The starting design was a 68-residue minibinder whose two helices lay across a largely hydrophobic surface of the CRISPR-associated ring nuclease Csm6 from Pseudomonadota. All structures and outcomes described here came from computation, and no affinity was measured.

Target sequence: MDIKQKILVAVTGMSPQIVTETLYALHTQHQWLPEEIHVLTTQTGAENIIGSLLGENGFFRRLCAEYALPAIRFDTDCIHVIQGETGEPLADIRSPGENNLAADQIVRFIYDLCADEQTELHVSIAGGRKSMGFYIGYALSLFGRRQDRLSHVLVEEAFEQNREFFYPPKHSTPLNTERFGMRDAAKAQVMLADIPFVRMREGMPKLALADNWNFSRAVALTQQSLSDFSLVVDCSSMSIICSGSKPIKLDVQHFSLYKTMAEFKQEGLACAVGDKQLLERYWKNYCGFKPGWQSHSKQIQEDINKARKEFDKELFLDEKPKMERIFHESKSRIKKKLESHLNDYARYYEIESRGGNSQKQYQLATPKENIQIVGLKKS

Starting binder sequence: SRRRRREQQPLIGWFVAFLARHARQAVELADRVSSGREKDEIYDRAFEELNEHIASFKALYRQLFGDS

The predicted pose of the binder on its target:
Amino acid sequence: MDIKQKILVAVTGMSPQIVTETLYALHTQHQWLPEEIHVLTTQTGAENIIGSLLGENGFFRRLCAEYALPAIRFDTDCIHVIQGETGEPLADIRSPGENNLAADQIVRFIYDLCADEQTELHVSIAGGRKSMGFYIGYALSLFGRRQDRLSHVLVEEAFEQNREFFYPPKHSTPLNTERFGMRDAAKAQVMLADIPFVRMREGMPKLALADNWNFSRAVALTQQSLSDFSLVVDCSSMSIICSGSKPIKLDVQHFSLYKTMAEFKQEGLACAVGDKQLLERYWKNYCGFKPGWQSHSKQIQEDINKARKEFDKELFLDEKPKMERIFHESKSRIKKKLESHLNDYARYYEIESRGGNSQKQYQLATPKENIQIVGLKKS
Amino acid sequence: SRRRRREQQPLIGWFVAFLARHARQAVELADRVSSGREKDEIYDRAFEELNEHIASFKALYRQLFGDS
């Protein structure tokens, strides 16, 4: 069994009490003590920690002495202040730009600690609404190991906002509470609420991040779609590009069907194989891509338009069985082509069916907002 | 295994980018509200979604690249 260095990481904006409350609860209720305490905070938070916890008579020193704790490293080098663009400490996080900088620094801090396999982290956040607590939870979800824990501290209501309360003393210590009168701080309830999270890293390869990786660069990735299952239908090369893949070329018959299904999806339409709109759209696309048909395209377009105006039962019935065979054969071939290039990702780009056998409708699996049709020739 | 590692890294990198955008959107939404209670609700919901996304991605990854 490996012995790991135990590290408490606290995240706070204004309240230094989270450090001593968490340490108390870890000691008395969880039999877990850190060898080091590190705090992520603002400049104002750092001043509060130094002023109330780290002086000769500071509450951290008093807690350690009163409860006879072994040596715990917690000095000013363990206080990590979020820095601005030029390295200046930030007094508070007030703008979107400052939030981005905080995210980058918090995520990198947790990443570096979790990269050291000889550490075990307990991360405590103040109950609350601060972006810093969210970003550190995000970082733990991505990089946290099986041994790493996340919690927030719960303090009995009478003491929750009492500026004199930092931890339950061993001996009776009456404090005047604003809403509950005199209460004995020695009897105060302080506990940790475990925050469960799914660990990306558990059962997965370790993330191999570039040396210059940070949260902001991850957000600004060059991929165009907010969804990572983007689809580009490139008419100039009769190919499709799935999430930035190599172009997947389709022959005229298969590409014409796929483009037709992409157009229907963009229009918010699903189709049954027997639909007149499917037949008309498919042949219009097919004629546009079939070599040699361009020299007769005017006449072919006139024939299609005439058939639309005169769309009679016999013309539709003659083409419907042919379209059904073309549809199912092309769908099968497209599926095989996608699977050979994308394996199980293929399912996000396939023509899928919904409904029972007698009422099946078809559409692309790709959401309409993720589809781009490009390379169209004017005329 | 080298081929498996190469395939795994692009998919993982893509998903990390997706999660980063999800997280940024949550913070931007929280910044648009003034109520601390509303901010708490936004962050709580975003963290639940983060966990759901990670669980779903791990299931997909195991399906694509798992040993069994």

The binder's first helix ran from target M204 and L207, past F215 and V219, to N99 and N100. Its second helix returned over target F134, F197 and M200. Most contacts were nonpolar, although binder N51 and K58 also hydrogen-bonded to the backbone of the target loop spanning V198 to E202.

## Mutant 1: R37D

R37D, in the binder's second helix, left predicted binding about the same. Neither arginine nor aspartate made steady contact with the target, which probably explains why reversing the charge mattered so little. The starting design was retained.

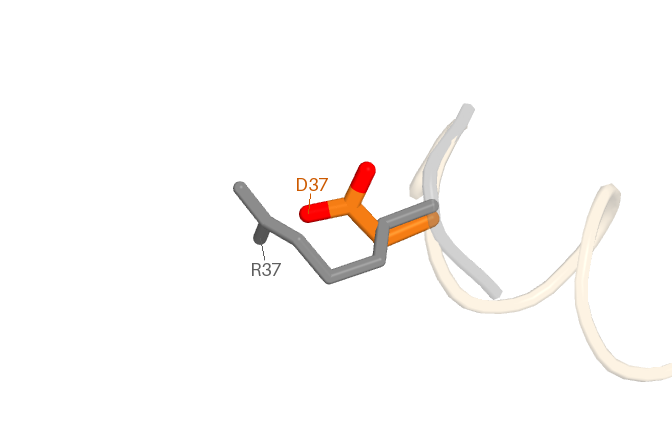
R37D, with no target residue near enough to draw; close-ups show the old side chain in gray, the new one in orange and target residues in blue. Only one of the repeated predictions is pictured each time, with dashes for its possible hydrogen bonds; the text follows the consensus of the predictions, so the two can differ.

## Mutant 2: A17Q

With A17Q in the first helix, the binder was predicted to bind better. Alanine had only grazed target A218, whereas glutamine packed against A218 and L221 and hydrogen-bonded to S225. Its length and amide tip appeared to suit a site offering both nonpolar surface and polar partners. Binder L60 also gained contact with target L342. This mutant became the best design so far.

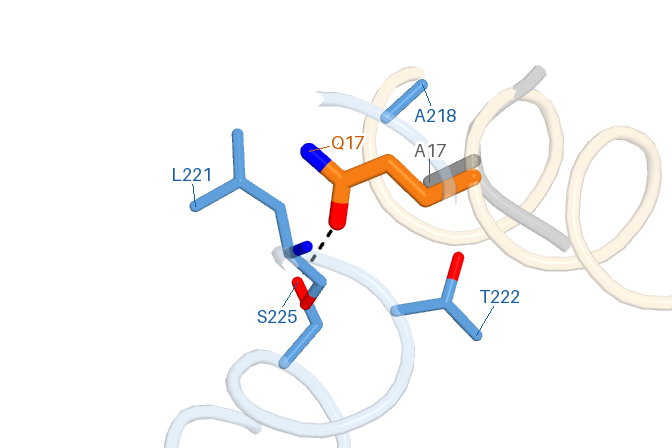
A17Q beside target A218, L221, T222 and S225.

## Mutant 3: V16F and D40N

Combining V16F in the first helix with D40N in the second made little difference to predicted binding. Valine had rested on target L207, while the larger phenylalanine reached L142, F143 and L209. At position 40, removing the charge exchanged a salt bridge with target K130 for a hydrogen bond to the backbone of R129. The changes may have offset each other, or both may have been neutral. Neither was kept.

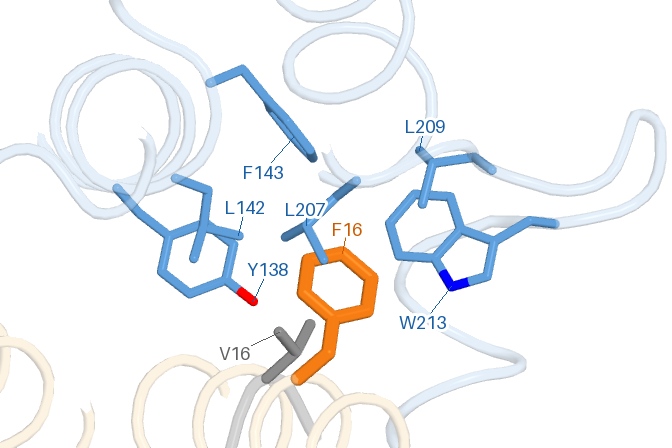
V16F among target Y138, L142, F143, L207, L209 and W213.

## Mutant 4: L11N and R21H

The mutant carrying L11N and R21H, both in the first helix, was predicted to bind far worse. Binder L11 had only brushed target S243, and R21 had lightly touched V219 and T222. The mutant could not be placed reliably on the target, so its contacts were unknown. Asparagine is less favorable than leucine in a helix, which may have contributed, but the responsible change could not be identified. Both were dropped.

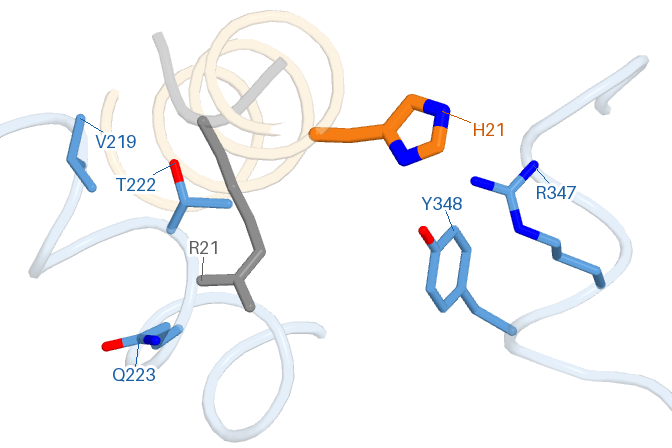
R21H laid onto the earlier design's pose, near target V219, T222, Q223, R347 and Y348.

## Mutant 5: F18Y

F18Y added a hydroxyl group in the first helix, and the prediction was for far worse binding. Phenylalanine had made no steady target contact, and tyrosine merely skimmed T222. Elsewhere, binder W14 lost contact with target Y345, and binder L60 with target L342. The effect may have been indirect, since the local contacts did not explain it. F18 stayed.

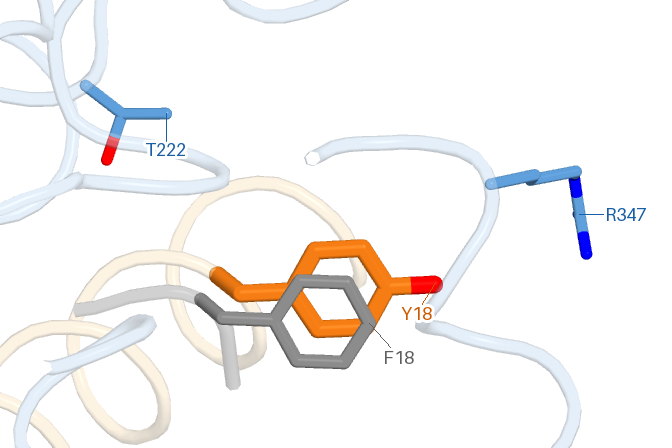
F18Y with target T222 and R347.

## Mutant 6: V16L and A23V

V16L and A23V enlarged two nonpolar side chains in the first helix, and together they were predicted to bind better. Leucine packed on target L142, where valine had used L207. V23 kept alanine's contacts with target F134, Y138 and F215 and added Y135, plausibly filling this aromatic pocket more completely.

The predicted gain came despite the loss of binder A20's backbone hydrogen bond to target Y138 and of binder L50's contact with target S141. Neither change was tested alone, so the credit belonged to the pair. Both joined Q17 in the best design so far.

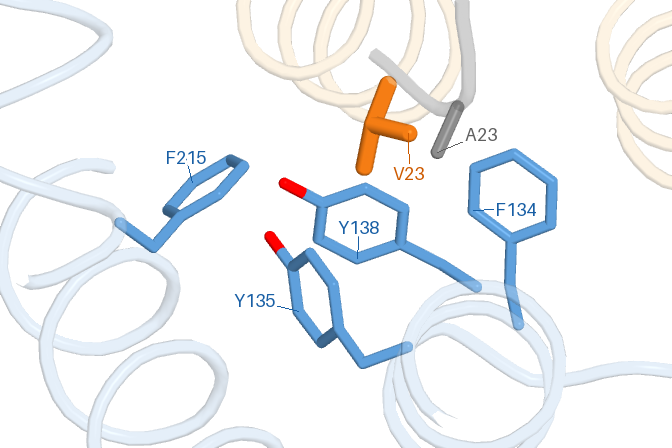
A23V among target F134, Y135, Y138 and F215.

## Mutant 7: K39E

After K39E in the second helix, the binder was predicted to bind far worse. Lysine had made no steady target contact, while glutamate came just within reach of target R129 and K130. Those opposite charges might seem attractive, but no salt bridge formed. The binder shifted, and its A55 lost contact with target V198. The size of the loss remained unexplained, and K39 was retained.

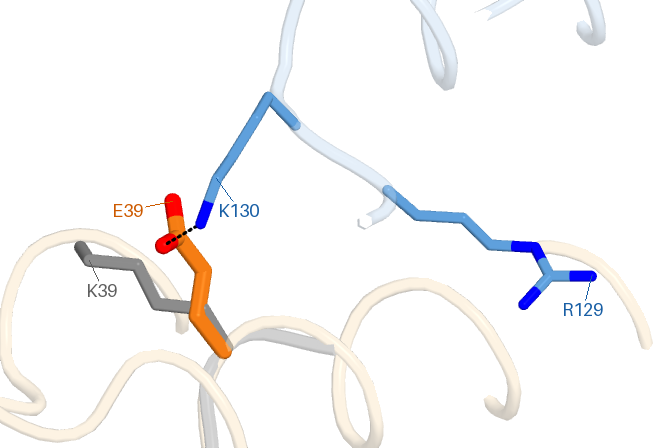
K39E near target R129 and K130, with the old binder laid onto the new pose.

## Mutant 8: F15M and R21Y

Two changes in the first helix, F15M and R21Y, gave a mutant predicted to bind worse. Methionine contacted target M200, as phenylalanine had. Tyrosine kept arginine's contact with target T222 and extended to Q223 and L226. However, the binder moved, separating its V27 from target N99 and its A55 from target V198. The new local packing may have come at the expense of the overall fit, though either change could have caused this. Neither was carried forward.

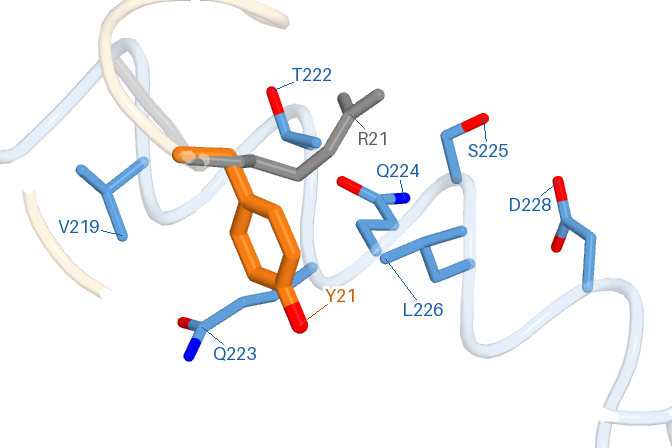
R21Y beside target V219, T222, Q223, Q224, S225, L226 and D228.

## Mutant 9: R4K and L60Y

R4K near the N-terminus, paired with L60Y in the second helix, was predicted to bind about equally well. Position 4 stayed positive and made no steady target contact. L60 had by then lost its steady contact too, whereas tyrosine packed on target V232 and I241. In a shifted pose, binder W14 gained target D228 and S243, and binder F15 gained G244. These extra contacts brought no predicted benefit, and the best design so far stood.

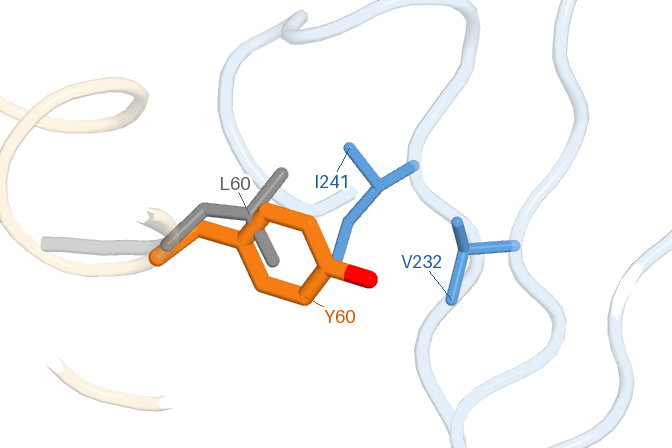
L60Y with target V232 and I241, the old binder laid onto the new pose.

## Mutant 10: L16F and L60M

With L16F in the first helix and L60M in the second, the design was predicted to bind worse. F16 kept leucine's contact with target L142 and added L207. M60 reached target L342, N343 and Y345, which L60 had not steadily touched, and binder L64 gained target H341. Toward the other end of the interface, binder V27 lost target N99 again. That loss may have outweighed the gains, but it could not be assigned to either change. Both leucines stayed.

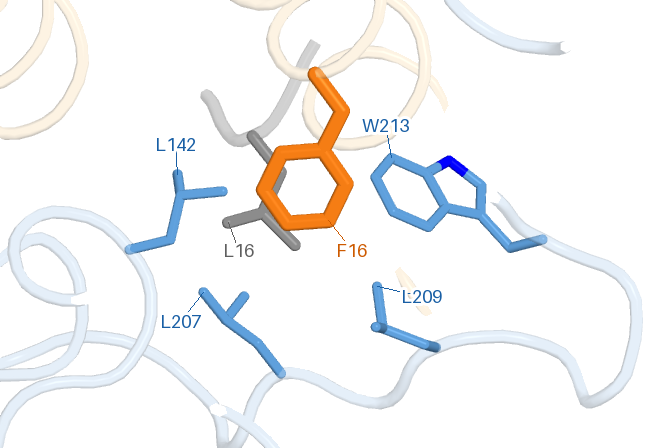
L16F among target L142, L207, L209 and W213.

## Mutant 11: R24H and Y61F

The mutant combining R24H in the first helix with Y61F in the second was predicted to bind better. R24 had been hydrogen-bonding to the backbone of target P96. The shorter histidine bonded to N100 instead and still packed on F215 and V219, while binder D31 regained its hydrogen bond to target N99. F61 kept tyrosine's contacts with target M204 and P205, nonpolar partners with no obvious need for a hydroxyl.

A better polar fit around N99 and N100 was a plausible explanation, although the two changes were not separated. Both entered the best design so far.

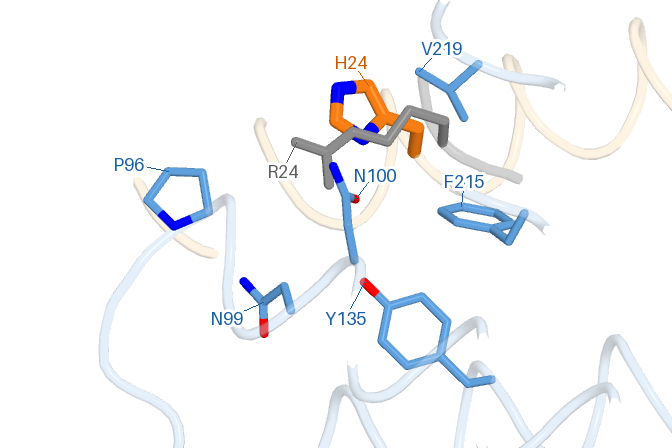
R24H near target P96, N99, N100, Y135, F215 and V219.

## Mutant 12: Q17M

Q17M, in the first helix, was predicted to bind worse. In the best design so far, glutamine hydrogen-bonded to the backbone of target A218 and L221 and packed on L221. Methionine packed on L221 and T222 but could not replace those bonds. The pose also moved, and binder W14 lost target Y345. With both alanine and methionine faring worse than glutamine, the amide seemed to matter beyond simple bulk. Q17 was kept.

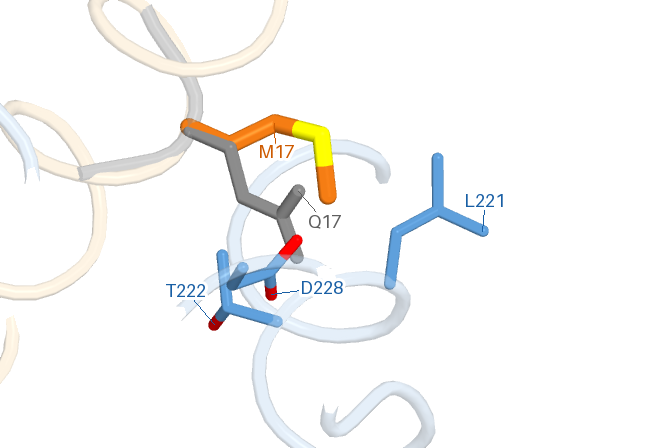
Q17M beside target L221, T222 and D228, with the old binder laid onto the new pose.

## Mutant 13: A20S and Y43R

For A20S in the first helix with Y43R in the second, the prediction was far worse binding. Binder A20 had packed on target F215, and Y43 on K130, S131 and F134. No reliable placement emerged for the mutant. Serine may have been too polar beside F215, or arginine may have lost the ring's packing and been repelled by K130. Both changes were discarded.

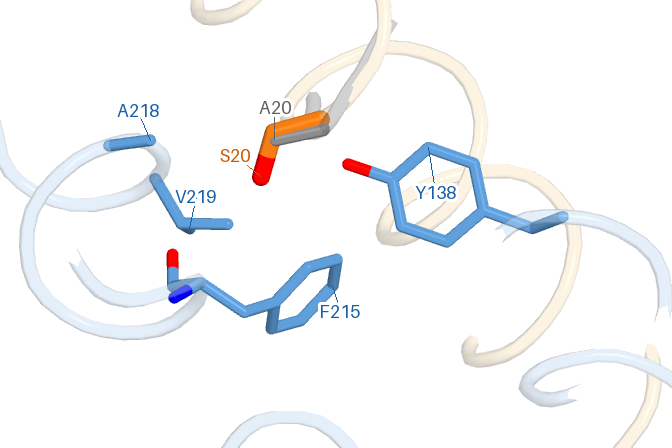
A20S laid onto the earlier design's pose, near target Y138, F215, A218 and V219.

## Mutant 14: F47M

On its own, F47M in the second helix was predicted to bind far worse. Phenylalanine had spanned target F134, G137, I195 and F197. Methionine kept F134 and G137 but lost I195 and F197, suggesting that a flexible chain could not bridge the target's helix and loop as the flat ring did. F47 remained.

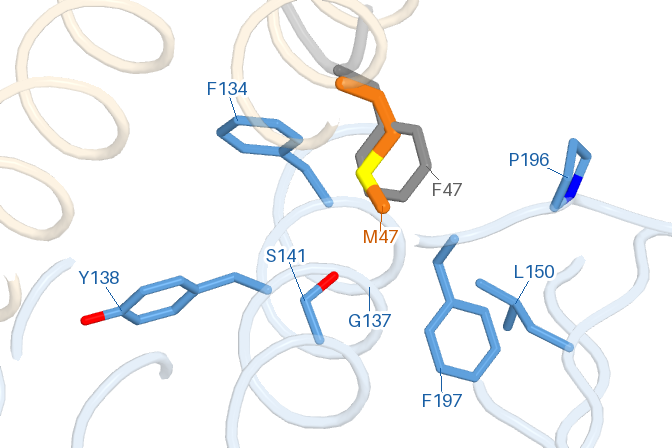
F47M among target F134, G137, Y138, S141, L150, P196 and F197.

## Mutant 15: D31M and F47W

D31M in the first helix, together with F47W in the second, was predicted to bind far worse. Methionine replaced aspartate's hydrogen bond to target N99 with packing on S95 and P96. Tryptophan kept phenylalanine's partners and added target L150. Binder A20 gained target A218, but binder N51 lost its packing on target F197. The larger ring may have crowded the pocket, or the missing hydrogen bond may have been costly. Neither change was adopted.

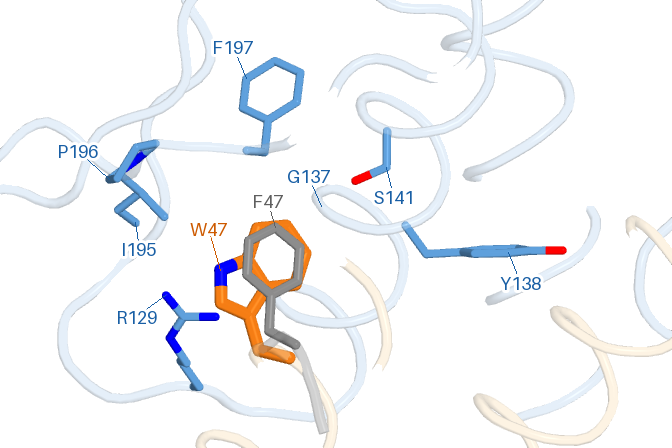
F47W among target R129, G137, Y138, S141, I195, P196 and F197.

## The resulting design

The best design overall was mutant 11, carrying V16L, A17Q, A23V, R24H and Y61F. It was predicted to bind far better than the starting design, and its interface was modelled with confidence.

Final binder sequence: SRRRRREQQPLIGWFLQFLARHVHQAVELADRVSSGREKDEIYDRAFEELNEHIASFKALFRQLFGDS

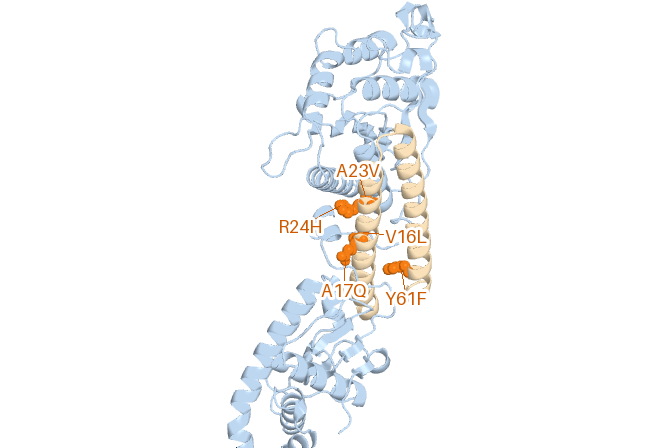
The final complex, with the target in pale blue, the binder in pale orange and side chains that differ from the start as orange spheres.

## What the target wants

The predictions favored a closely fitted hydrophobic core. Binder F47 bridged target F134 and F197, V23 sat among target F134, Y135, Y138 and F215, and A20 and Y43 packed nearby. Binder L16 met target L142, while F15, I54, F57 and F61 covered the target loop from V198 to P205. The evidence was most direct for phenylalanine at 47, as the other core positions changed only in pairs or not at all.

Around this core, the predictions favored polar side chains with definite partners: binder Q17 with the backbone of target A218 and L221, H24 with N100, D31 with N99, D40 with K130, and N51 and K58 with the loop backbone.

They argued against methionine at 17 or 47, tyrosine at 18 and glutamate at 39, and less certainly against replacing A20, R21 or Y43. Extra contacts alone were a poor guide, since several mutants gained new partners while losing established ones and were predicted to bind worse.